The target, a DksA/TraR C4-type zinc finger domain-containing protein from Actinomycetes, is represented by this sequence: MNNQVIGADNAGLRPEDLAGLRENLHEQRLFRKDQLQQIAAPSQTRAQRMRGRQAASQMEVHVKLAASARMVLSDVEAALQRMDQGRYGRCHLCAQPIALARLKIVPQARYCGRCHHVREAGR

The starting binder is a nanobody of 116 residues: QLQLVESGGGLVQAGGSLRLSCTASGSIMNAGWFRQGPGKEREFVAYISFSSTITYYADSVKGRFTISRDNAKNTLYLQMNSLKSEDTAVYYCAANPFYLFEVMVWGKGTRVTVSS

The site is largely helical. It includes target residues from Glu16 to Gln35 and from Leu65 to Asp75, together with a stretch from Ala101 to His116 that contains a loop. Both chains are numbered sequentially, without an antibody scheme. All structures and binding outcomes here are computed, and none is measured. Each step mutates the incumbent, meaning the best binder so far, and is compared with it.

The first step combines Ser51Asp and Ile54Arg. Binder Ser51 hydrogen-bonds to target Glu27, while Ile54 rests against target Glu23 and Asn24. The variant is predicted to be a weaker binder and is set aside. Arg54 forms salt bridges with both glutamates, but Asp51 brings a negative charge close to target Glu27, which loses its hydrogen bonds to binder Ser49 and Thr53. Repulsion and lost bonds probably outweigh the new ion pairs.

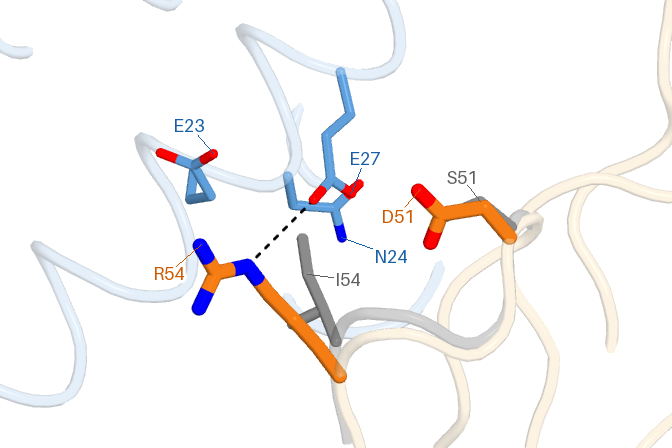
Ser51Asp and Ile54Arg beside target Glu23, Asn24 and Glu27, with old side chains gray, new ones orange and target residues blue. Only one of the repeated predictions is pictured each time, with dashes for its possible hydrogen bonds; the text follows the consensus of the predictions, so the two can differ.

The second step pairs Met29Tyr with Leu100Ser. Met29 lies against target Gln28 and Phe31, whereas Leu100 has no stable contact. The change increases predicted affinity, and this variant becomes the incumbent. Tyr29 keeps the same partners, and Ser100 likewise makes no lasting contact. A ring may fit better against target Phe31, or serine may suit an unengaged position better than leucine, but the two effects cannot be separated.

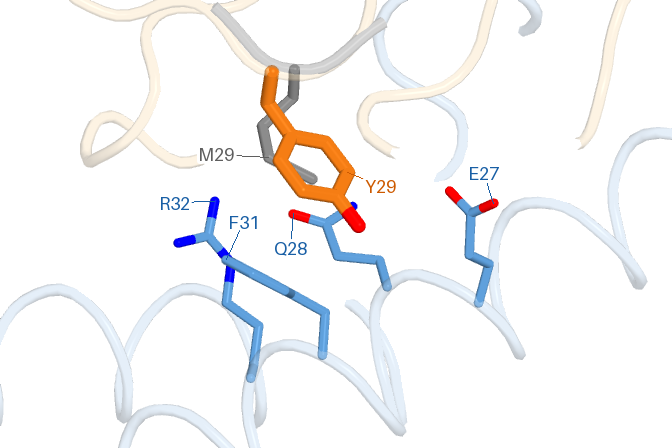
Met29Tyr beside target Glu27, Gln28, Phe31 and Arg32.

Ser49Asp and Tyr99Leu follow. Ser49 hydrogen-bonds to target Glu27, and Tyr99 bonds to target Gln35 while touching Leu65 and Ser68. With both applied, binding is expected to be greatly reduced, so the incumbent stays. The variant has no reliable pose from which to read contacts. Aspartate plausibly repels target Glu27, and leucine lacks tyrosine's reach and hydroxyl.

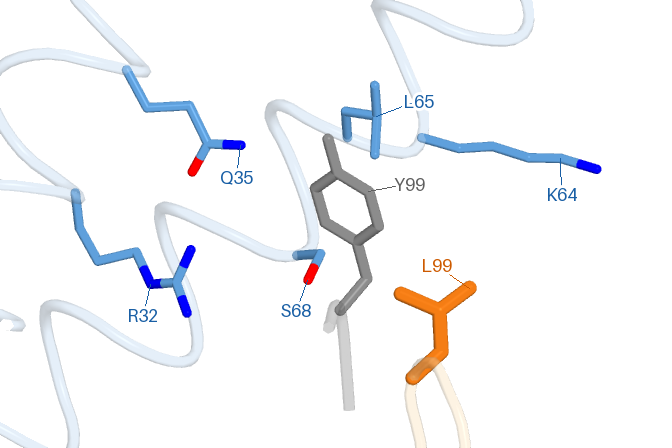
Tyr99Leu among target Arg32, Gln35, Lys64, Leu65 and Ser68.

The fourth step makes Ala31Pro and Phe98Arg. Binder Ala31 grazes target Ile105, while Phe98 meets target Phe31 and bonds through its backbone to target Arg32. The computed verdict is strongly detrimental, and neither mutation is kept. No dependable complex emerges. Proline may distort the binder's backbone, and arginine replaces an aromatic ring with a positive charge near target Arg32.

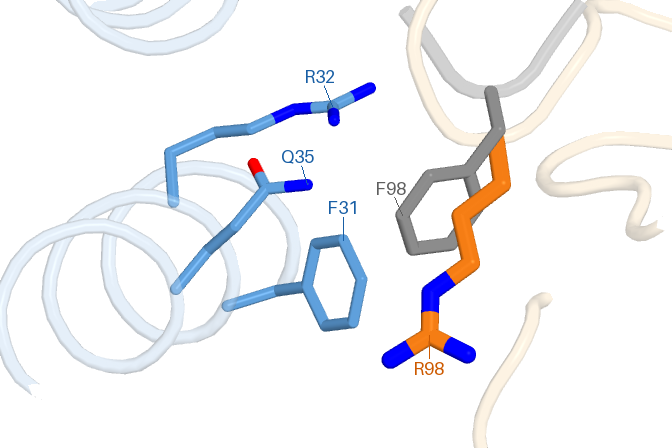
Phe98Arg beside target Phe31, Arg32 and Gln35.

The fifth step is Ala94Thr alone, at another position in faint contact with target Ile105. Introducing it lowers predicted affinity, so alanine remains. Thr94 packs against that isoleucine and binder Glu102 gains a bond to the backbone of target Tyr111, but binder Phe34 loses its own contact with target Ile105. The branched side chain may displace better packing than it supplies.

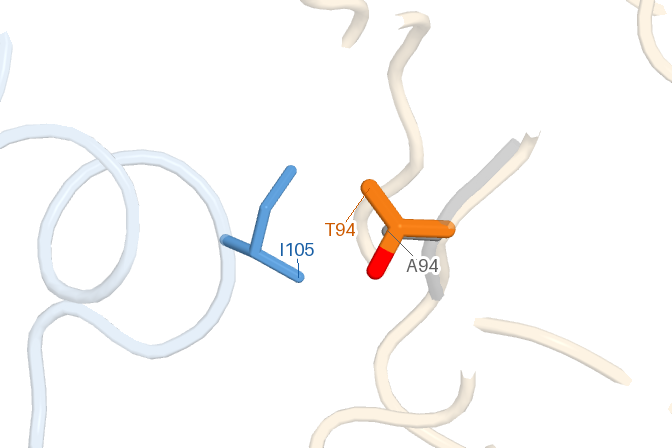
Ala94Thr beside target Ile105.

The sixth step joins Tyr29Phe and Ser51Phe, changing the ring against target Gln28 and Phe31 and a hydroxyl bonded to target Glu27. The variant is modelled as a weaker binder than the incumbent and is dropped. Phe29 retains both partners, Phe51 lies against target Glu27 and Phe31, and binder Glu102 gains the bond to target Tyr111. Losing the serine's hydrogen bond may contribute, although the contacts do not settle the cause.

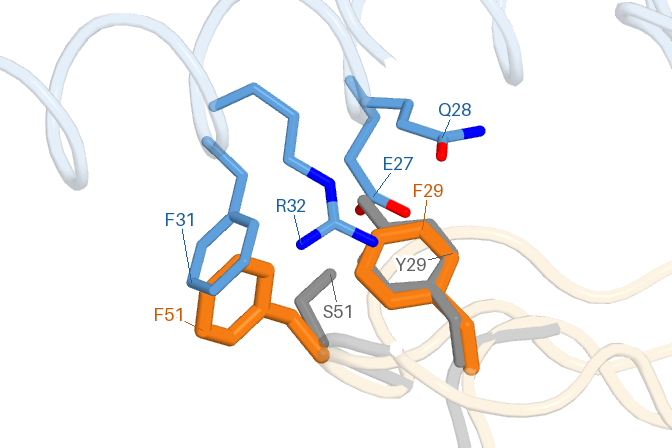
Tyr29Phe and Ser51Phe with target Glu27, Gln28, Phe31 and Arg32.

Next come Tyr47Gln and Tyr56Trp. In the incumbent, Tyr47 bonds to target Asn24 and touches both it and Lys104, while Tyr56 has no persistent partner. The change raises predicted affinity, and both mutations are carried forward. Gln47 bonds to the backbone of target Lys104, and Trp56 spreads across target Asp17, Gly20, Leu21 and Lys104. Binder Glu102 also gains the bond to target Tyr111. The broad indole probably fills the space that glycine leaves on the helix surface, though the gain belongs to the pair.

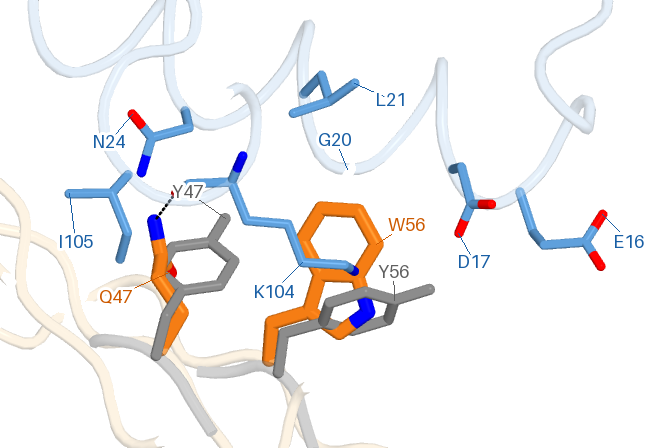
Tyr47Gln and Tyr56Trp near target Asp17, Gly20, Leu21, Asn24 and Lys104.

The eighth step applies Trp56Ser and Met104Tyr, replacing that indole and a methionine that contacts target Arg102, Ile105 and Val106. Predicted binding is sharply reduced, and the incumbent stands. Ser56 offers only a hydrogen bond to target Lys104, while Tyr104 keeps the methionine's partners. Binder Gln47, Asn96 and Tyr99 lose contacts with target Lys104, Ile105 and Gln35, respectively. Lost tryptophan packing and crowding by the new tyrosine are both plausible causes.

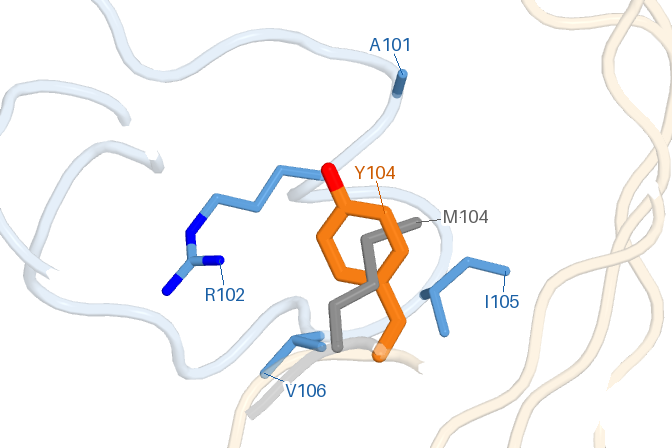
Met104Tyr among target Ala101, Arg102, Ile105 and Val106.

The ninth step introduces Gly32Leu and Phe98Tyr. Gly32 scarcely reaches target Ile105, and Phe98 engages target Phe31 and Arg32. The pair is computed to be of little consequence and is not adopted. Tyr98 preserves the old contacts and Leu32 packs against target Ile105, but the pose shifts. Binder Phe34 leaves target Ala101 and Ile105, and binder Asn30 loses its bond to target Asn24, while new contacts form with target Glu27 and Lys104. Gains and losses appear to cancel.

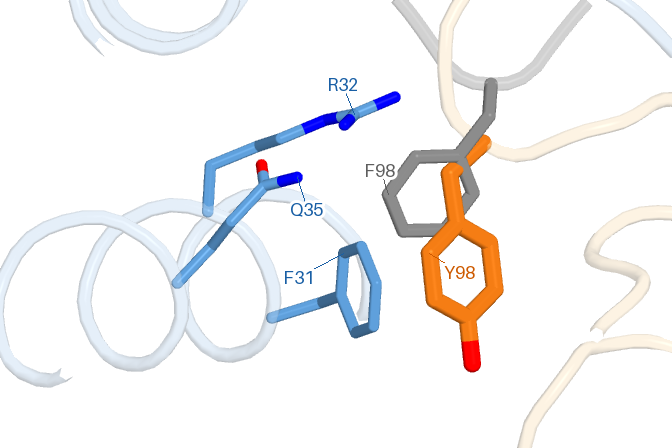
Phe98Tyr beside target Phe31, Arg32 and Gln35.

The tenth step combines Asn30Trp and Ser49Tyr. Asn30 bonds to target Asn24 and to the backbone of target Ile105, against which it also packs; Ser49 bonds to target Glu27. Introducing the pair greatly decreases predicted affinity, leaving the incumbent in place. The binder can no longer be positioned with confidence. Large rings probably do not fit where these small polar side chains sit.

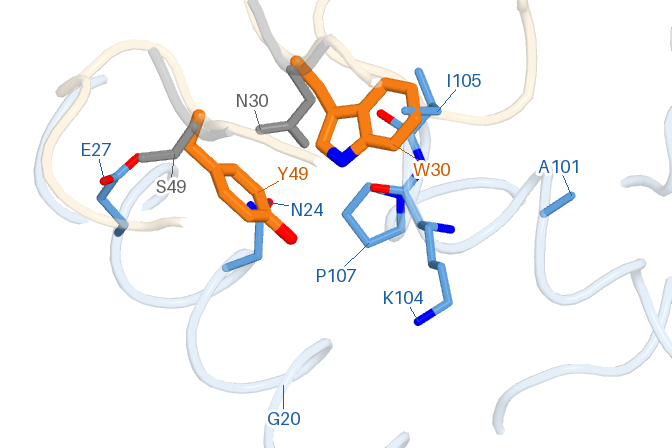
Asn30Trp and Ser49Tyr laid onto the incumbent's pose, near target Asn24, Glu27, Lys104 and Ile105.

Phe50Met and Ile54Thr are tried next. Phe50 touches target Phe31, and Ile54 now rests on target Glu23 and Glu27. The variant is predicted to be about as effective as the incumbent, which is retained. Met50 only brushes target Phe31, and Thr54 keeps target Glu23 alone. That thinner packing costs so little suggests both positions are peripheral.

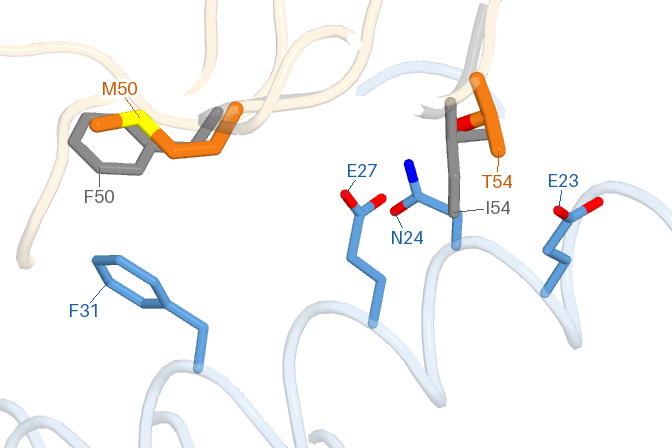
Phe50Met and Ile54Thr with target Glu23, Asn24, Glu27 and Phe31.

The twelfth step makes Ser51Phe and Thr53Ile, replacing two residues that hydrogen-bond to target Glu27. The change does not appreciably alter modelled affinity and is not kept. Phe51 lies against target Glu27 and Phe31, Ile53 hardly reaches the glutamate, and binder Tyr29 gains a bond to the backbone of target Gln28. The two hydroxyls therefore seem replaceable in this setting, perhaps because the new contacts compensate.

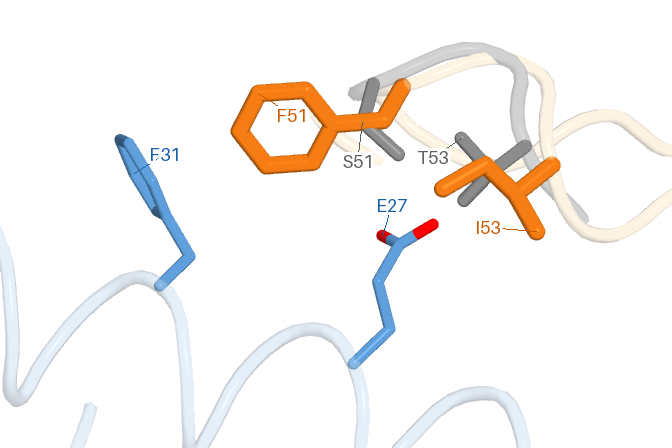
Ser51Phe and Thr53Ile beside target Glu27 and Phe31.

The thirteenth step pairs Thr53Gly with Glu102Asp. Thr53 bonds to target Glu27. Binder Glu102, although near the like charge of target Asp75, forms salt bridges with target Arg102 and Arg110, packs along the target loop from Ala109 to Tyr111, and bonds to its backbone. With these mutations applied, binding is expected to be reduced, and the incumbent holds. Gly53 has no steady partner, and packing by binder Phe50 and Ile54 thins. Asp102 keeps target Arg102 and Ala109 and adds His116, but loses Arg110 and Tyr111. The shorter acid probably cannot span the loop, though the glycine may share responsibility.

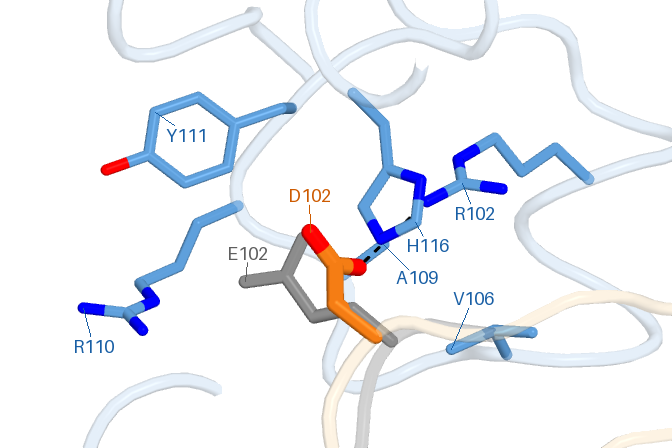
Glu102Asp among target Arg102, Ala109, Arg110, Tyr111 and His116.

Tyr29His and Phe98Arg then alter two rings that touch target Phe31, at positions that also contact target Gln28 and Arg32, respectively. The computed verdict is detrimental, so both are discarded. The new residues keep these contacts, and only binder Tyr99 loses one, with target Ser68, which explains little. Because arginine here allows a defined pose, the proline probably contributes to the larger loss in the fourth step.

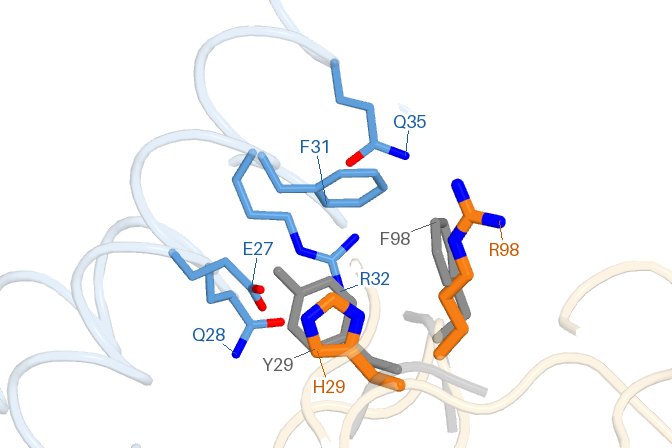
Tyr29His and Phe98Arg near target Gln28, Phe31, Arg32 and Gln35.

The fifteenth step applies Ser49Lys and Glu102Phe, at the serine bonded to target Glu27 and the glutamate bridging target Arg102 and Arg110. Introducing them lowers predicted affinity severely, and the incumbent is unchanged. No trustworthy pose results. Phenylalanine cannot form the salt bridges, and lysine, despite a charge complementary to target Glu27, may be too long for the serine's place.

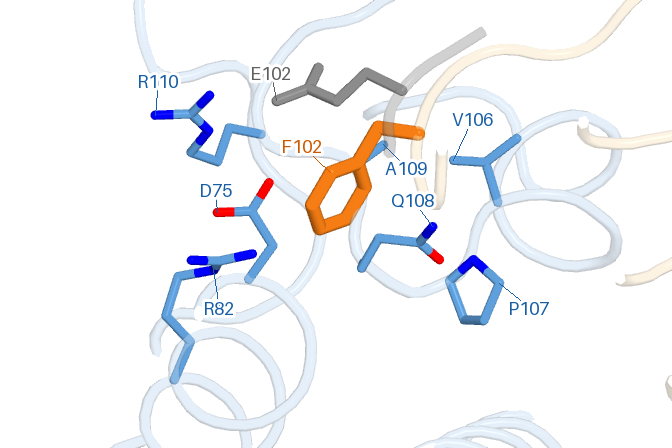
Glu102Phe laid onto the incumbent's pose, near target Asp75, Gln108, Ala109 and Arg110.

The sixteenth step combines Tyr29Phe and Ile54Pro. Tyr29 contacts target Gln28 and Phe31, and Ile54 contacts target Glu23 and Glu27. The variant is modelled as a roughly equal binder and does not replace the incumbent. Phe29 keeps its partners, while Pro54 makes no stable contact. Among small adjustments elsewhere, binder Trp56 exchanges packing on target Asp17 for a hydrogen bond. Neither the tyrosine hydroxyl nor the isoleucine appears essential.

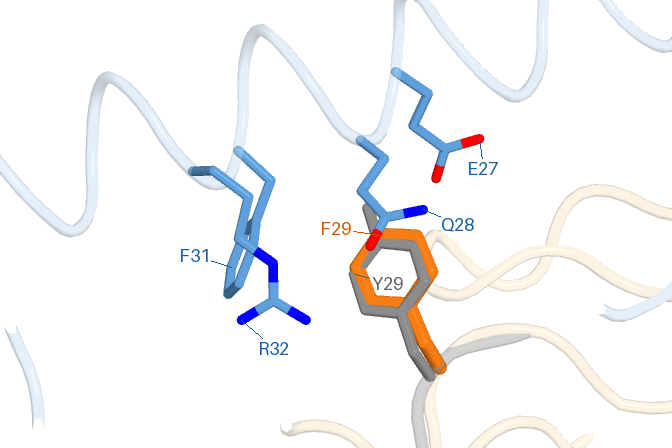
Tyr29Phe beside target Glu27, Gln28, Phe31 and Arg32.

The seventeenth step is Phe101Ser alone. Phe101 lies across target Met71, Val72 and Asp75, and its backbone bonds to target Gln108. The change increases predicted affinity and enters the incumbent. Ser101 retains the backbone bond, still touches target Asp75 and now hydrogen-bonds to it, while binder Glu102 gains contact with target His116. The carboxylate probably favors a hydroxyl neighbor over a nonpolar ring, enough to repay the lost hydrophobic packing.

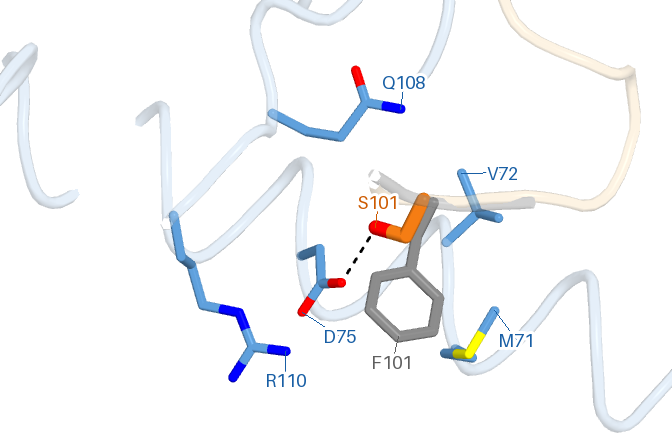
Phe101Ser among target Met71, Val72, Asp75, Gln108 and Arg110.

The eighteenth step, Tyr29Val, replaces the ring lying against target Gln28 and Phe31. With it applied, predicted binding is roughly maintained, and tyrosine stays. Val29 touches only target Gln28. Binder Asn30 loses its bond to target Ile105, but binder Gln47 bonds to target Asn24, and the backbones of binder Phe50 and Ser51 bond to target Glu27. These adjustments may offset the missing ring.

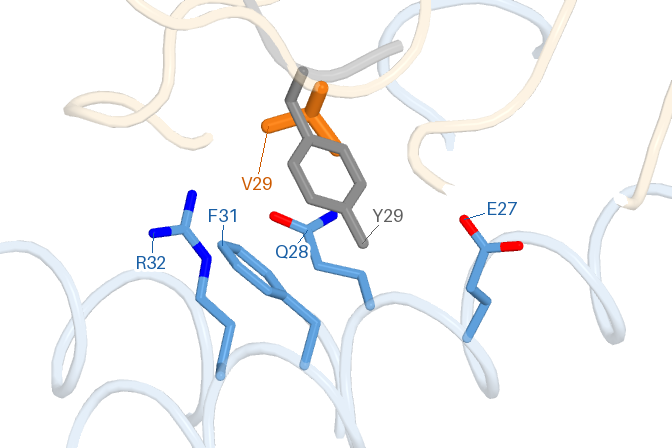
Tyr29Val beside target Glu27, Gln28, Phe31 and Arg32.

The best design of the series carries Met29Tyr, Tyr47Gln, Tyr56Trp, Leu100Ser and Phe101Ser. It is predicted to bind far better than the starting design, with a confidently modelled interface.

Its sequence is: QLQLVESGGGLVQAGGSLRLSCTASGSIYNAGWFRQGPGKEREFVAQISFSSTITWYADSVKGRFTISRDNAKNTLYLQMNSLKSEDTAVYYCAANPFYSSEVMVWGKGTRVTVSS

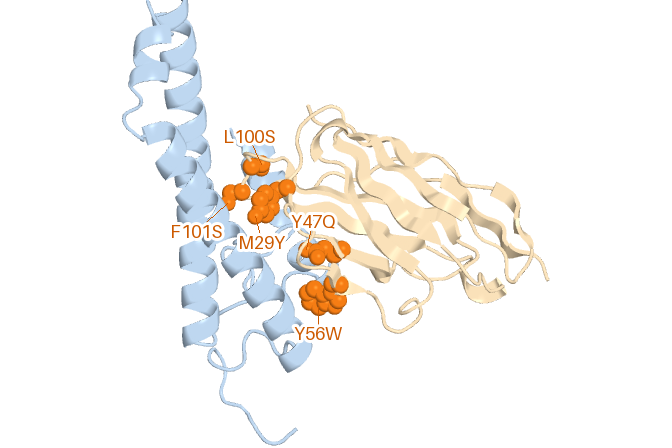
The whole final complex, with the target pale blue, the binder pale orange and the side chains that differ from the start as orange spheres.

Taken together, the predictions favor a binder that combines fitted nonpolar packing with well-placed polar groups. They favor tryptophan at binder position 56, over target Gly20 and Leu21, accompanied by glutamine at 47 for the backbone of target Lys104. Position 101 does better with a small hydrogen-bond donor for target Asp75 than with phenylalanine, the only gain traced to a single mutation. Position 102 appears to need glutamate's charge and length to reach target Arg102 and Arg110. Binder Asn30, Phe34, Asn96 and Met104 surround target Ile105, while an aromatic residue at 98 and tyrosine at 99 engage target Phe31 and Gln35. Serine is the safest choice at 49, facing target Glu27, although every replacement there comes with a second mutation. Binder positions 29, 50 and 54 are more permissive, and 51 and 53 can give up their hydroxyls in at least one combination.

The predictions discourage acidic side chains near target Glu27, large residues at binder positions 30 and 49, proline at 31, arginine at 98, and shrinking 56 while enlarging 104, with the caution that all of these rest on paired mutations. Added bulk against target Ile105 brings no predicted benefit, apparently because it displaces packing already in place.